The target is a LytTr family transcriptional regulator from Lactobacillales.

Target sequence: MEILPVKTAVRTELLRVSDLILVDVDGTSLILETTNGRLNTTDRLYKFREHLANPDFVQVSKHALININHLKSLENSFSGNMLAMLTNDVTTNVSRRYLSDLEKALGL

Starting nanobody, numbered sequentially along the chain: QVQLQESGGGLVQAGGSLRLSCAASGNSITDYEMGWYRQAPGKEREFVAGIIDRFTDYADSVKGRFTISRDNAKNTVYLQMNSLKPEDTAVYYCAAKELGSGREYWGQGTQVTVSS

Predicted structure:
Amino acid sequence: MEILPVKTAVRTELLRVSDLILVDVDGTSLILETTNGRLNTTDRLYKFREHLANPDFVQVSKHALININHLKSLENSFSGNMLAMLTNDVTTNVSRRYLSDLEKALGL
Amino acid sequence: QVQLQESGGGLVQAGGSLRLSCAASGNSITDYEMGWYRQAPGKEREFVAGIIDRFTDYADSVKGRFTISRDNAKNTVYLQMNSLKPEDTAVYYCAAKELGSGREYWGQGTQVTVSS
């Protein structure tokens, strides 16, 4: 079982990678939505993705990376993008540029 | 179910600005993707702007000129329209798409007319 150390403002959390649902950019920080709640860390999305180096994590927009093992459904957005419905009622936008990458990861 | 009421339309000179409002009642807008569409005479209704949580998206034709925003405390969505052009003339509709179900709700529309 893969463990990812996550430096927060107060401590280093040891996160099971299977518990990570969504990585989302918020300014200079990343918001990590997990099965056990939210963590914040100071990092760049592309560096976090490289360190994670896990094919189950797919970038779905310029600001978001999802764990496809937590993906429950895709539904249409007004813009013609898709919405990814994830576990724990987590949602994120899948932009048109990234949809083909998500489809590939899902074997579609 | 959510009910939507648009306001703020009118007649404006090219280069001018308008701010549209969409007041929602019945449910919180935080349960929806909110958006603006427009329909010009003889054309299909087209997407203008959308907002869900902190994410916004825009049609290419309005990027840099229009800004969608929302005020959760007032349960209201806004469309700030700047640098208006005659081709922006249309009826503007507010829309809400319920997360999960995908059910759509629409306002009655507000007319925006941009004169040259």

All structures and outcomes described here are computational predictions, and none has been checked by experiment.

## Design 1: G100R

G100R, in the nanobody's CDR3, was predicted to be damaging. It replaced a flexible glycine with a long, positively charged side chain. Neither version could be placed reliably on the target, so no contact could explain the loss. The starting sequence was kept.

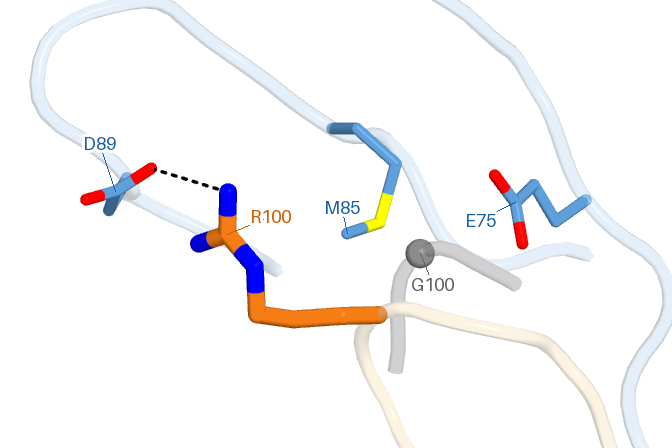
G100R near target E75, M85 and D89, with the old side chain in gray, the new one in orange and target residues in blue. These views use one predicted model apiece and draw its polar contacts as dashes; the description keeps to bonds found in a majority of the models.

## Design 2: D57E, A95V, E98I, G100S

Combining D57E in CDR2 with A95V, E98I and G100S in CDR3 weakened the modelled interaction. The mutations lengthened one acid, removed another and added hydrophobic bulk. The binding position remained uncertain, leaving the cause unclear, and none was carried forward.

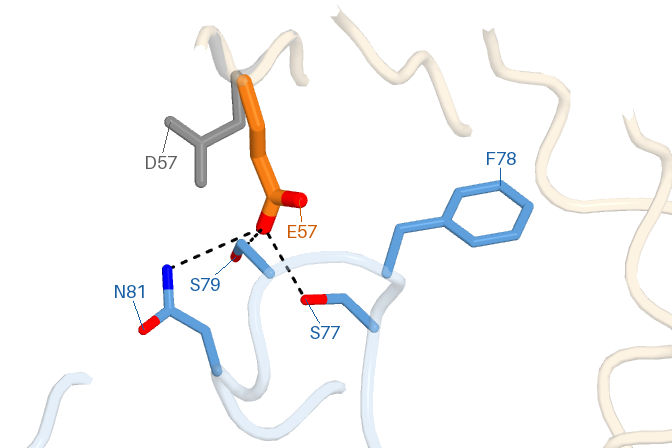
D57E with target S77, F78, S79 and N81, the old binder laid onto the new pose.

## Design 3: M34W, D57T, L99Y, G100H

M34W in CDR1, D57T in CDR2, and L99Y and G100H in CDR3 together gave a predicted loss. Despite the added aromatic rings, the nanobody still found no dependable orientation, so there were no contacts to interpret. The starting sequence remained the best design so far.

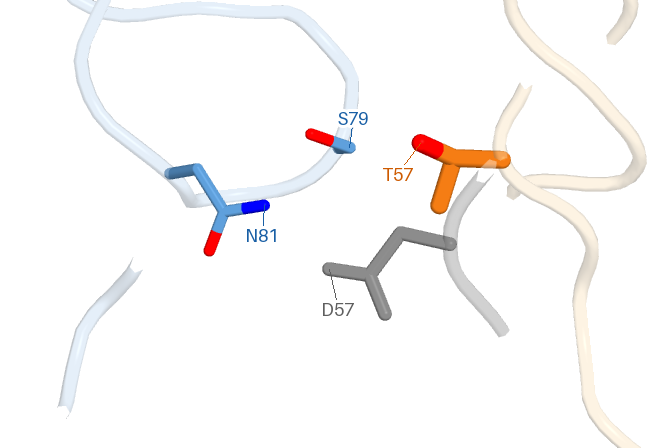
D57T beside target S79 and N81.

## Design 4: G35A, F55Y, D57Y, K97R

With G35A in CDR1, F55Y and D57Y in CDR2, and K97R in CDR3, the modelled interaction got stronger. A defined interface appeared, and every mutated residue took part. The methyl group of A35 rested against target F78. Y55 lay against target T92 and formed hydrogen bonds with it and with target D24, while Y57 leaned on target S79. R97 hydrogen-bonded to the backbone of target N76 and made close contact with that residue and F78.

Tyrosine and arginine both combine a broad surface with hydrogen-bonding groups, which plausibly suited this patch of polar residues around an aromatic ring. No single mutation could be credited, and all four were carried forward.

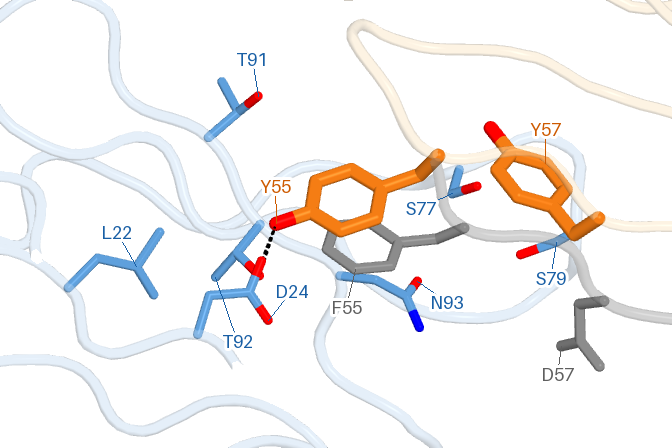
F55Y and D57Y with target L22, D24, S77, S79, T91, T92 and N93.

## Design 5: D53V

D53V, in CDR2, was predicted to be damaging. The aspartate had only grazed target T91, yet with valine the nanobody no longer had a reliable placement. So light a contact hardly explained the result; the aspartate may have helped shape the loop. Design 4 remained the best design so far.

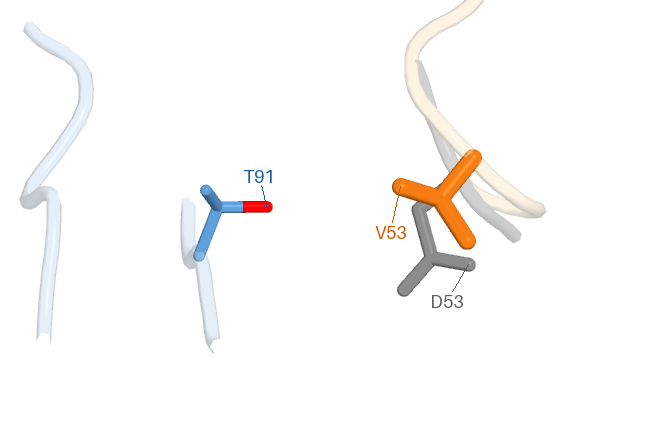
D53V near target T91, the variant laid onto the earlier design's pose.

## Design 6: E33L

E33L, in CDR1, brought a large predicted gain. The glutamate had lain against target S77 and F78, hydrogen-bonding to S77 and to the F78 backbone. Leucine kept the close contact with both and gave up the hydrogen bonds. A charged group is costly to strip of water, so a hydrophobic side chain was probably a better neighbor for the F78 ring.

The surrounding interface adjusted too. Binder Y57 gained contact with target F78 and N81, binder Y55 reached target N93, and binder R54 was no longer close to the like charge of target R38. Binder Y37 lost touch with F78, and Y55 lost its hydrogen bond to target D24. This became the best design so far.

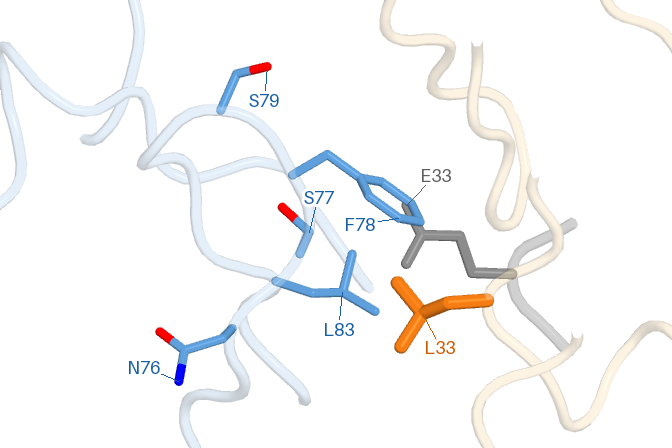
E33L among target N76, S77, F78, S79 and L83.

## Design 7: R54K

R54K, in CDR2, was predicted to be tolerated, with essentially no change. Arginine had formed a salt bridge with target D24, and lysine did the same. This suggested that the positive charge mattered more than the shape of the group carrying it. R54 was retained.

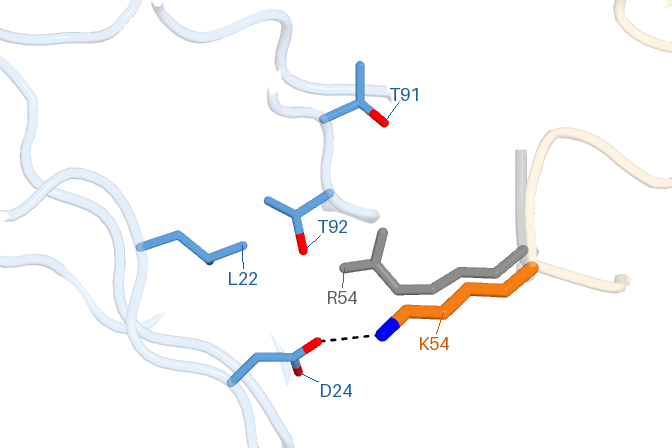
R54K with target L22, D24, T91 and T92.

## Design 8: D53E, R54P, Y57G, R97G

D53E, R54P and Y57G in CDR2, together with R97G in CDR3, made the modelled interaction much weaker. In the best design so far, D53 hydrogen-bonded to target T91, R54 paired with target D24, and R97 bonded to the backbone of target N76 and S77. Y57 lay across target F78, N81 and N93, with a hydrogen bond to N93.

The variant had no trustworthy binding position. Glycine and proline could not supply those side-chain interactions, although the share of each mutation was unknown. The set was discarded.

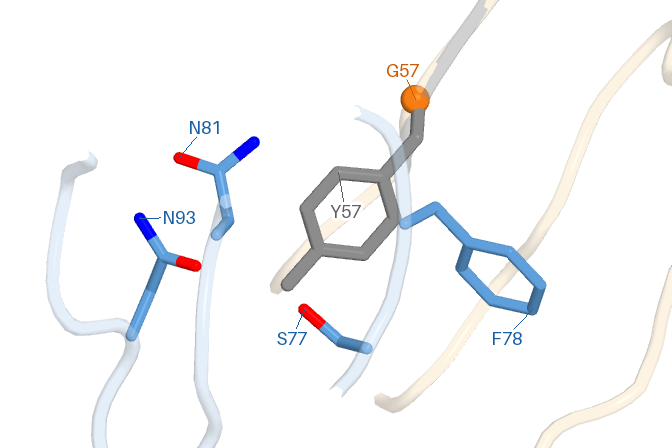
Y57G with target S77, F78, N81 and N93, the variant laid onto the earlier design's pose.

## Design 9: G50N, R54N

The CDR2 pair G50N and R54N produced a large predicted loss. G50 had just brushed target F78, whereas N50 lightly touched target S77 and L83. The neutral N54 lost the salt bridge to target D24 and only skimmed target D89.

The nanobody shifted on the target. Its L33, Y37 and I52 gained contacts with target L83, F78 and E75, respectively, but F47 left F78, I52 left L83, and Y55 lost its hydrogen bond to target T92. The missing charge, the added bulk at position 50, or both could have been responsible. Design 6 stayed in place.

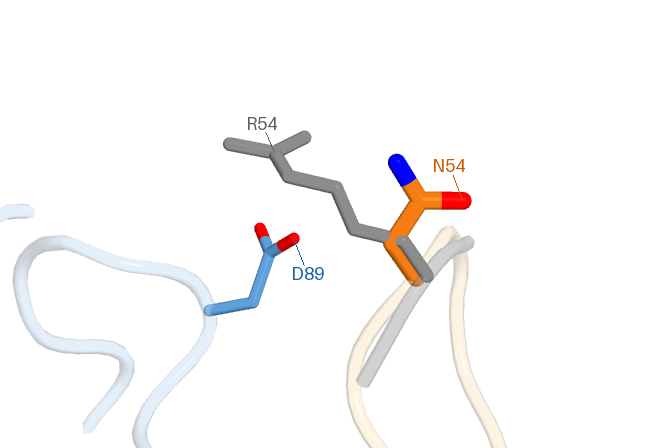
R54N near target D89, the old binder laid onto the new pose.

## Design 10: G50F, R54F, Y55V, G100K

G50F, R54F and Y55V in CDR2, with G100K in CDR3, were predicted to be highly damaging. No reliable complex emerged. Phenylalanine could not replace R54's salt bridge, and valine lacked the ring and hydroxyl with which Y55 had engaged target T92 and N93. Large side chains also replaced G50, next to target F78, and G100, whose backbone had hydrogen-bonded to target E75. Any of these could have contributed, and none was kept.

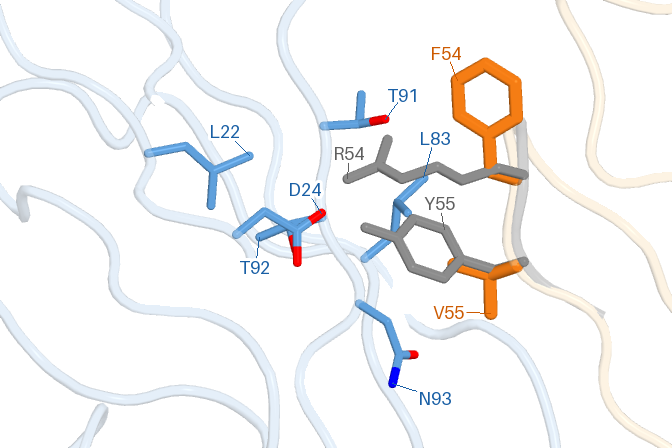
Y55V and R54F with target L22, D24, L83, T91, T92 and N93, the variant laid onto the earlier design's pose.

## Design 11: G50A, R54P, Y55D, Y57F

After G50A, R54P, Y55D and Y57F, all in CDR2, the modelled interaction weakened sharply. The nanobody's placement became uncertain. The set removed the positive partner of target D24 and put an acid nearby at binder position 55, which may have been repelled. Y57F kept the ring but lost the hydroxyl available for bonding to target N93. The milder substitutions could not be judged apart from the drastic ones, and all were dropped.

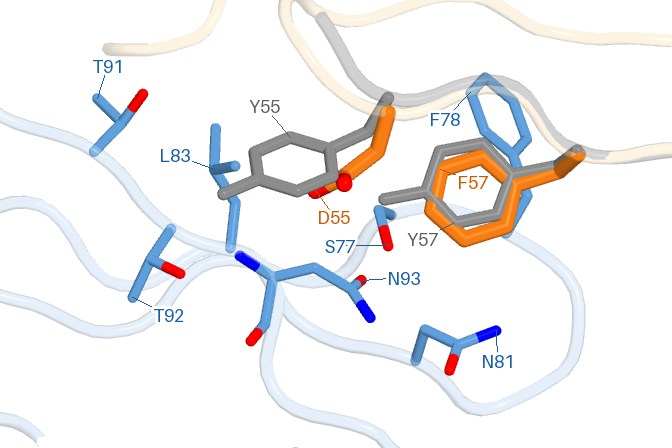
Y57F and Y55D with target S77, F78, N81, L83, T91, T92 and N93, the variant laid onto the earlier design's pose.

## Design 12: Y55R

For Y55R, in CDR2, the prediction was a large loss. Tyrosine had rested on target T92 and N93 and hydrogen-bonded to T92. Arginine instead formed a salt bridge with target D24, bonded to the backbone of target V25 and lay against target H63. Binder R54 gained links to target V25 and D26, and binder F47 met target S79.

However, binder L33 lost contact with target S77, and binder Y57 lost its contact with target N81 and its hydrogen bond to N93. The new charge pairs apparently did not make up for the disturbed fit, so Y55 stayed.

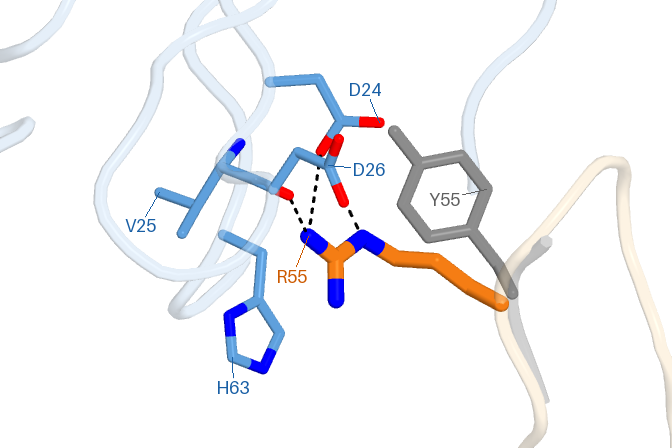
Y55R with target D24, V25, D26 and H63, the old binder laid onto the new pose.

## Design 13: I52V, S101T

I52V in CDR2 and S101T in CDR3 were together predicted to be advantageous. Valine, one carbon smaller than isoleucine, preserved the hydrophobic contact with target L83. Neither serine nor threonine at binder position 101 touched the target consistently. The contacts therefore did not explain the gain or show which mutation supplied it. Both were carried forward in the new best design so far.

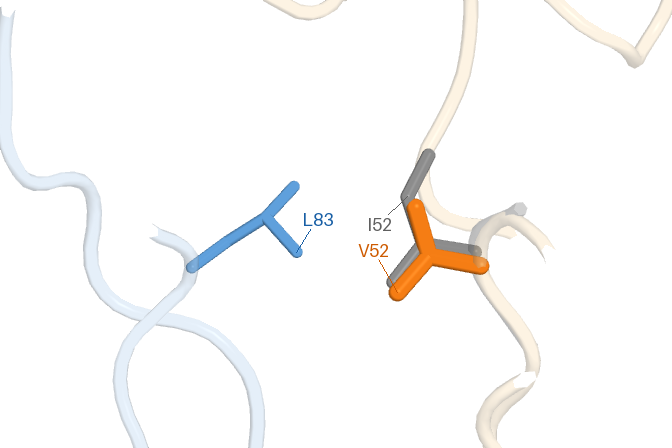
I52V beside target L83.

## Design 14: L33D

L33D, in CDR1, made the modelled interaction much weaker. Like leucine, aspartate sat against target S77 and F78, and it added a hydrogen bond to the F78 backbone. Binder Y37 and F47 gained contacts with target F78 and S79, respectively. But binder Y57 lost contact with target F78 and N81, binder D53 lost its bond to target T91, and binder R54 came close to the positive target R38.

This largely mirrored Design 6, supporting the inference that an acid fitted poorly here even when it made a hydrogen bond. L33 was retained.

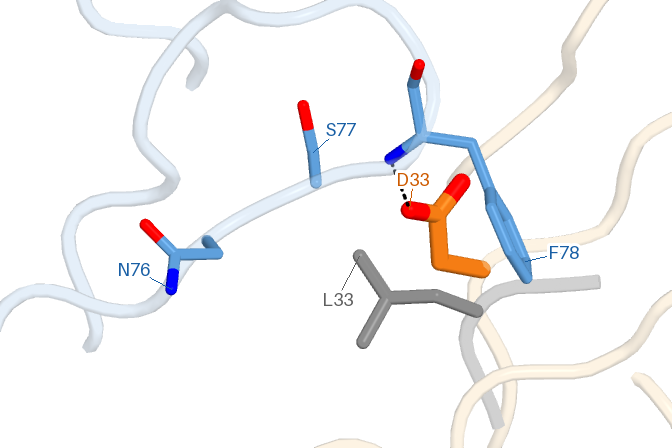
L33D with target N76, S77 and F78.

## Design 15: G50M, Y57F, R97P, L99V

A large predicted loss followed G50M and Y57F in CDR2 with R97P and L99V in CDR3. The variant could not be positioned with confidence. Proline could not reproduce R97's hydrogen bonds to the backbone of target N76 and S77, and phenylalanine lacked Y57's hydroxyl. Methionine may also have crowded target F78, while L99 had only brushed target E75 and L83. The effects could not be separated, and Design 13 remained the best design so far.

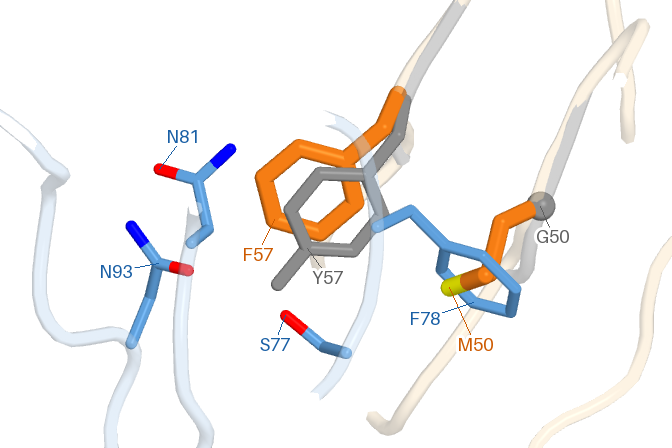
Y57F and G50M with target S77, F78, N81 and N93, the variant laid onto the earlier design's pose.

## Design 16: L33D, D53V

Pairing L33D in CDR1 with D53V in CDR2 was predicted to be very damaging. D33 again touched target S77 and F78 and bonded to the F78 backbone. V53 rested against target T91 but could not make the aspartate's hydrogen bond. Despite some new contacts, including a bond from binder Y55 to target D24, binder Y57 lost target F78 and N81, and binder R97 lost its bond to the target S77 backbone. L33D alone had given a large predicted loss, so valine's share was unclear. Neither was kept.

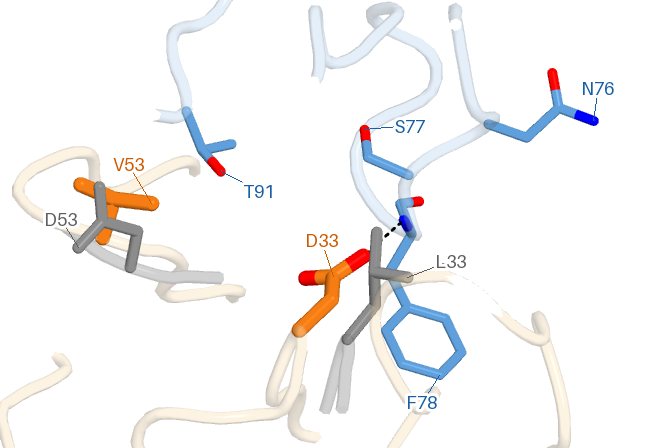
L33D and D53V with target N76, S77, F78 and T91.

## Design 17: G50V, I51A, D53V, G102L

With G50V, I51A and D53V in CDR2 and G102L in CDR3, the modelled interaction became far weaker. No dependable orientation was found. G50 and I51 had only grazed target F78, and G102 had no consistent partner. D53V removed the hydrogen bond to target T91, but altered loop shapes may have mattered as well. The set was dropped.

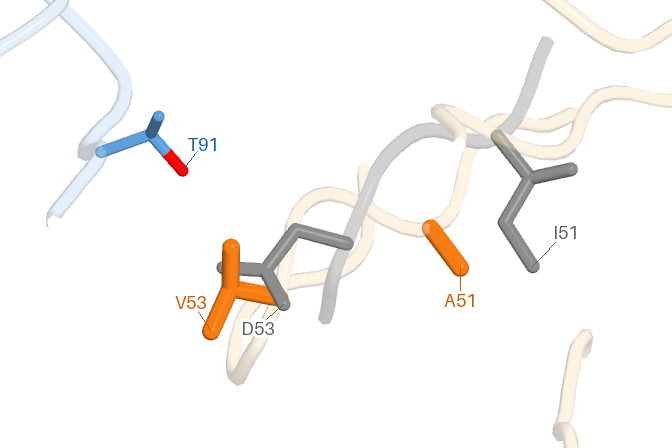
D53V and I51A, shown with target T91.

## Design 18: L33D, T56P

L33D in CDR1 with T56P in CDR2 gave a large predicted loss. Where leucine had rested on target S77 and F78, aspartate hydrogen-bonded to S77 and lay against F78 and target L83. Neither residue at binder position 56 made steady contact. Binder Y55 gained contact with target D24 but lost its bond to target T92 and its contact with N93, while binder D53 lost its bond to target T91. The acid could have accounted for the outcome, leaving proline's effect unknown. Neither mutation was carried forward.

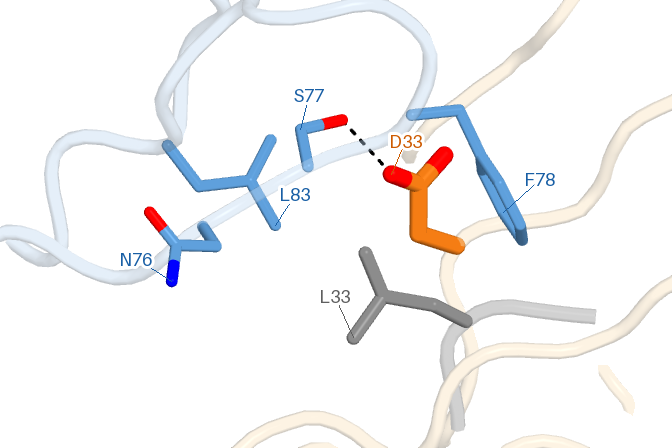
L33D with target N76, S77, F78 and L83.

## Design 19: R54F, Y55T, Y58D, L99P

R54F, Y55T and Y58D in CDR2, with L99P in CDR3, were predicted to be severely damaging. The binding position was again uncertain. Y58 had only lightly touched target S79, as had L99 with target E75 and L83. Losing R54's salt bridge to target D24 and Y55's ring against target T92 and N93 offered a plausible explanation, though not an isolated one. The set was discarded.

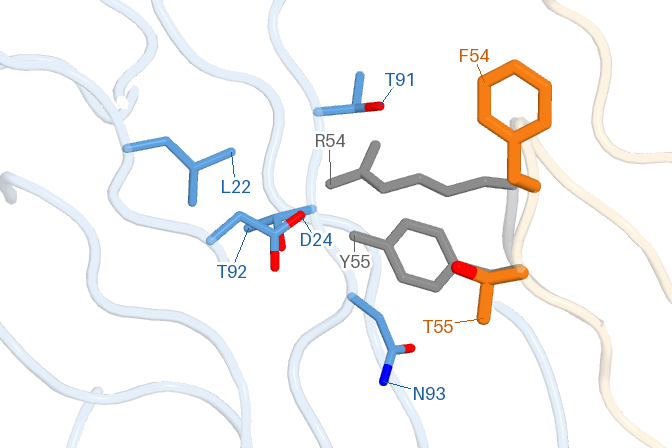
Y55T and R54F with target L22, D24, T91, T92 and N93, the variant laid onto the earlier design's pose.

## The best design overall

Design 13 was the best overall, carrying E33L, G35A, I52V, F55Y, D57Y, K97R and S101T. Its interface was modelled with confidence, and its predicted interaction was far stronger than that of the starting nanobody.

Its sequence: QVQLQESGGGLVQAGGSLRLSCAASGNSITDYLMAWYRQAPGKEREFVAGIVDRYTYYADSVKGRFTISRDNAKNTVYLQMNSLKPEDTAVYYCAARELGTGREYWGQGTQVTVSS

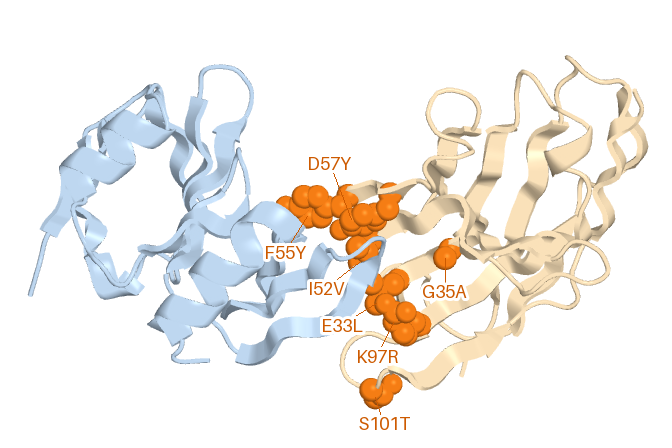
The whole final complex, with the target in pale blue, the binder in pale orange and side chains that differ from the start as orange spheres.

## What this target wants from a binder

The predictions favored hydrophobic and aromatic side chains around target F78, supplied by binder L33, A35, F47 and Y57, with V52 against target L83. The clearest evidence was at binder position 33, where leucine far outperformed both glutamate and aspartate.

Around that center, the models favored specific polar partners. Binder position 54 suited a positive charge facing target D24, whether arginine or lysine. Tyrosines at 55 and 57 combined surface contact with hydrogen bonds to target T92 and N93, respectively. Binder D53 bonded to target T91, R97 to the backbone of target N76 and S77, and the G100 backbone to target E75.

The predictions argued against an acid at binder position 33, valine at 53 and arginine at 55. Designs that enlarged G50, removed the charge at 54, or replaced Y57 or R97 also fared poorly, though always alongside other mutations. Extra hydrogen bonds or salt bridges were not favored when they came at the expense of the fit around target F78 and N93.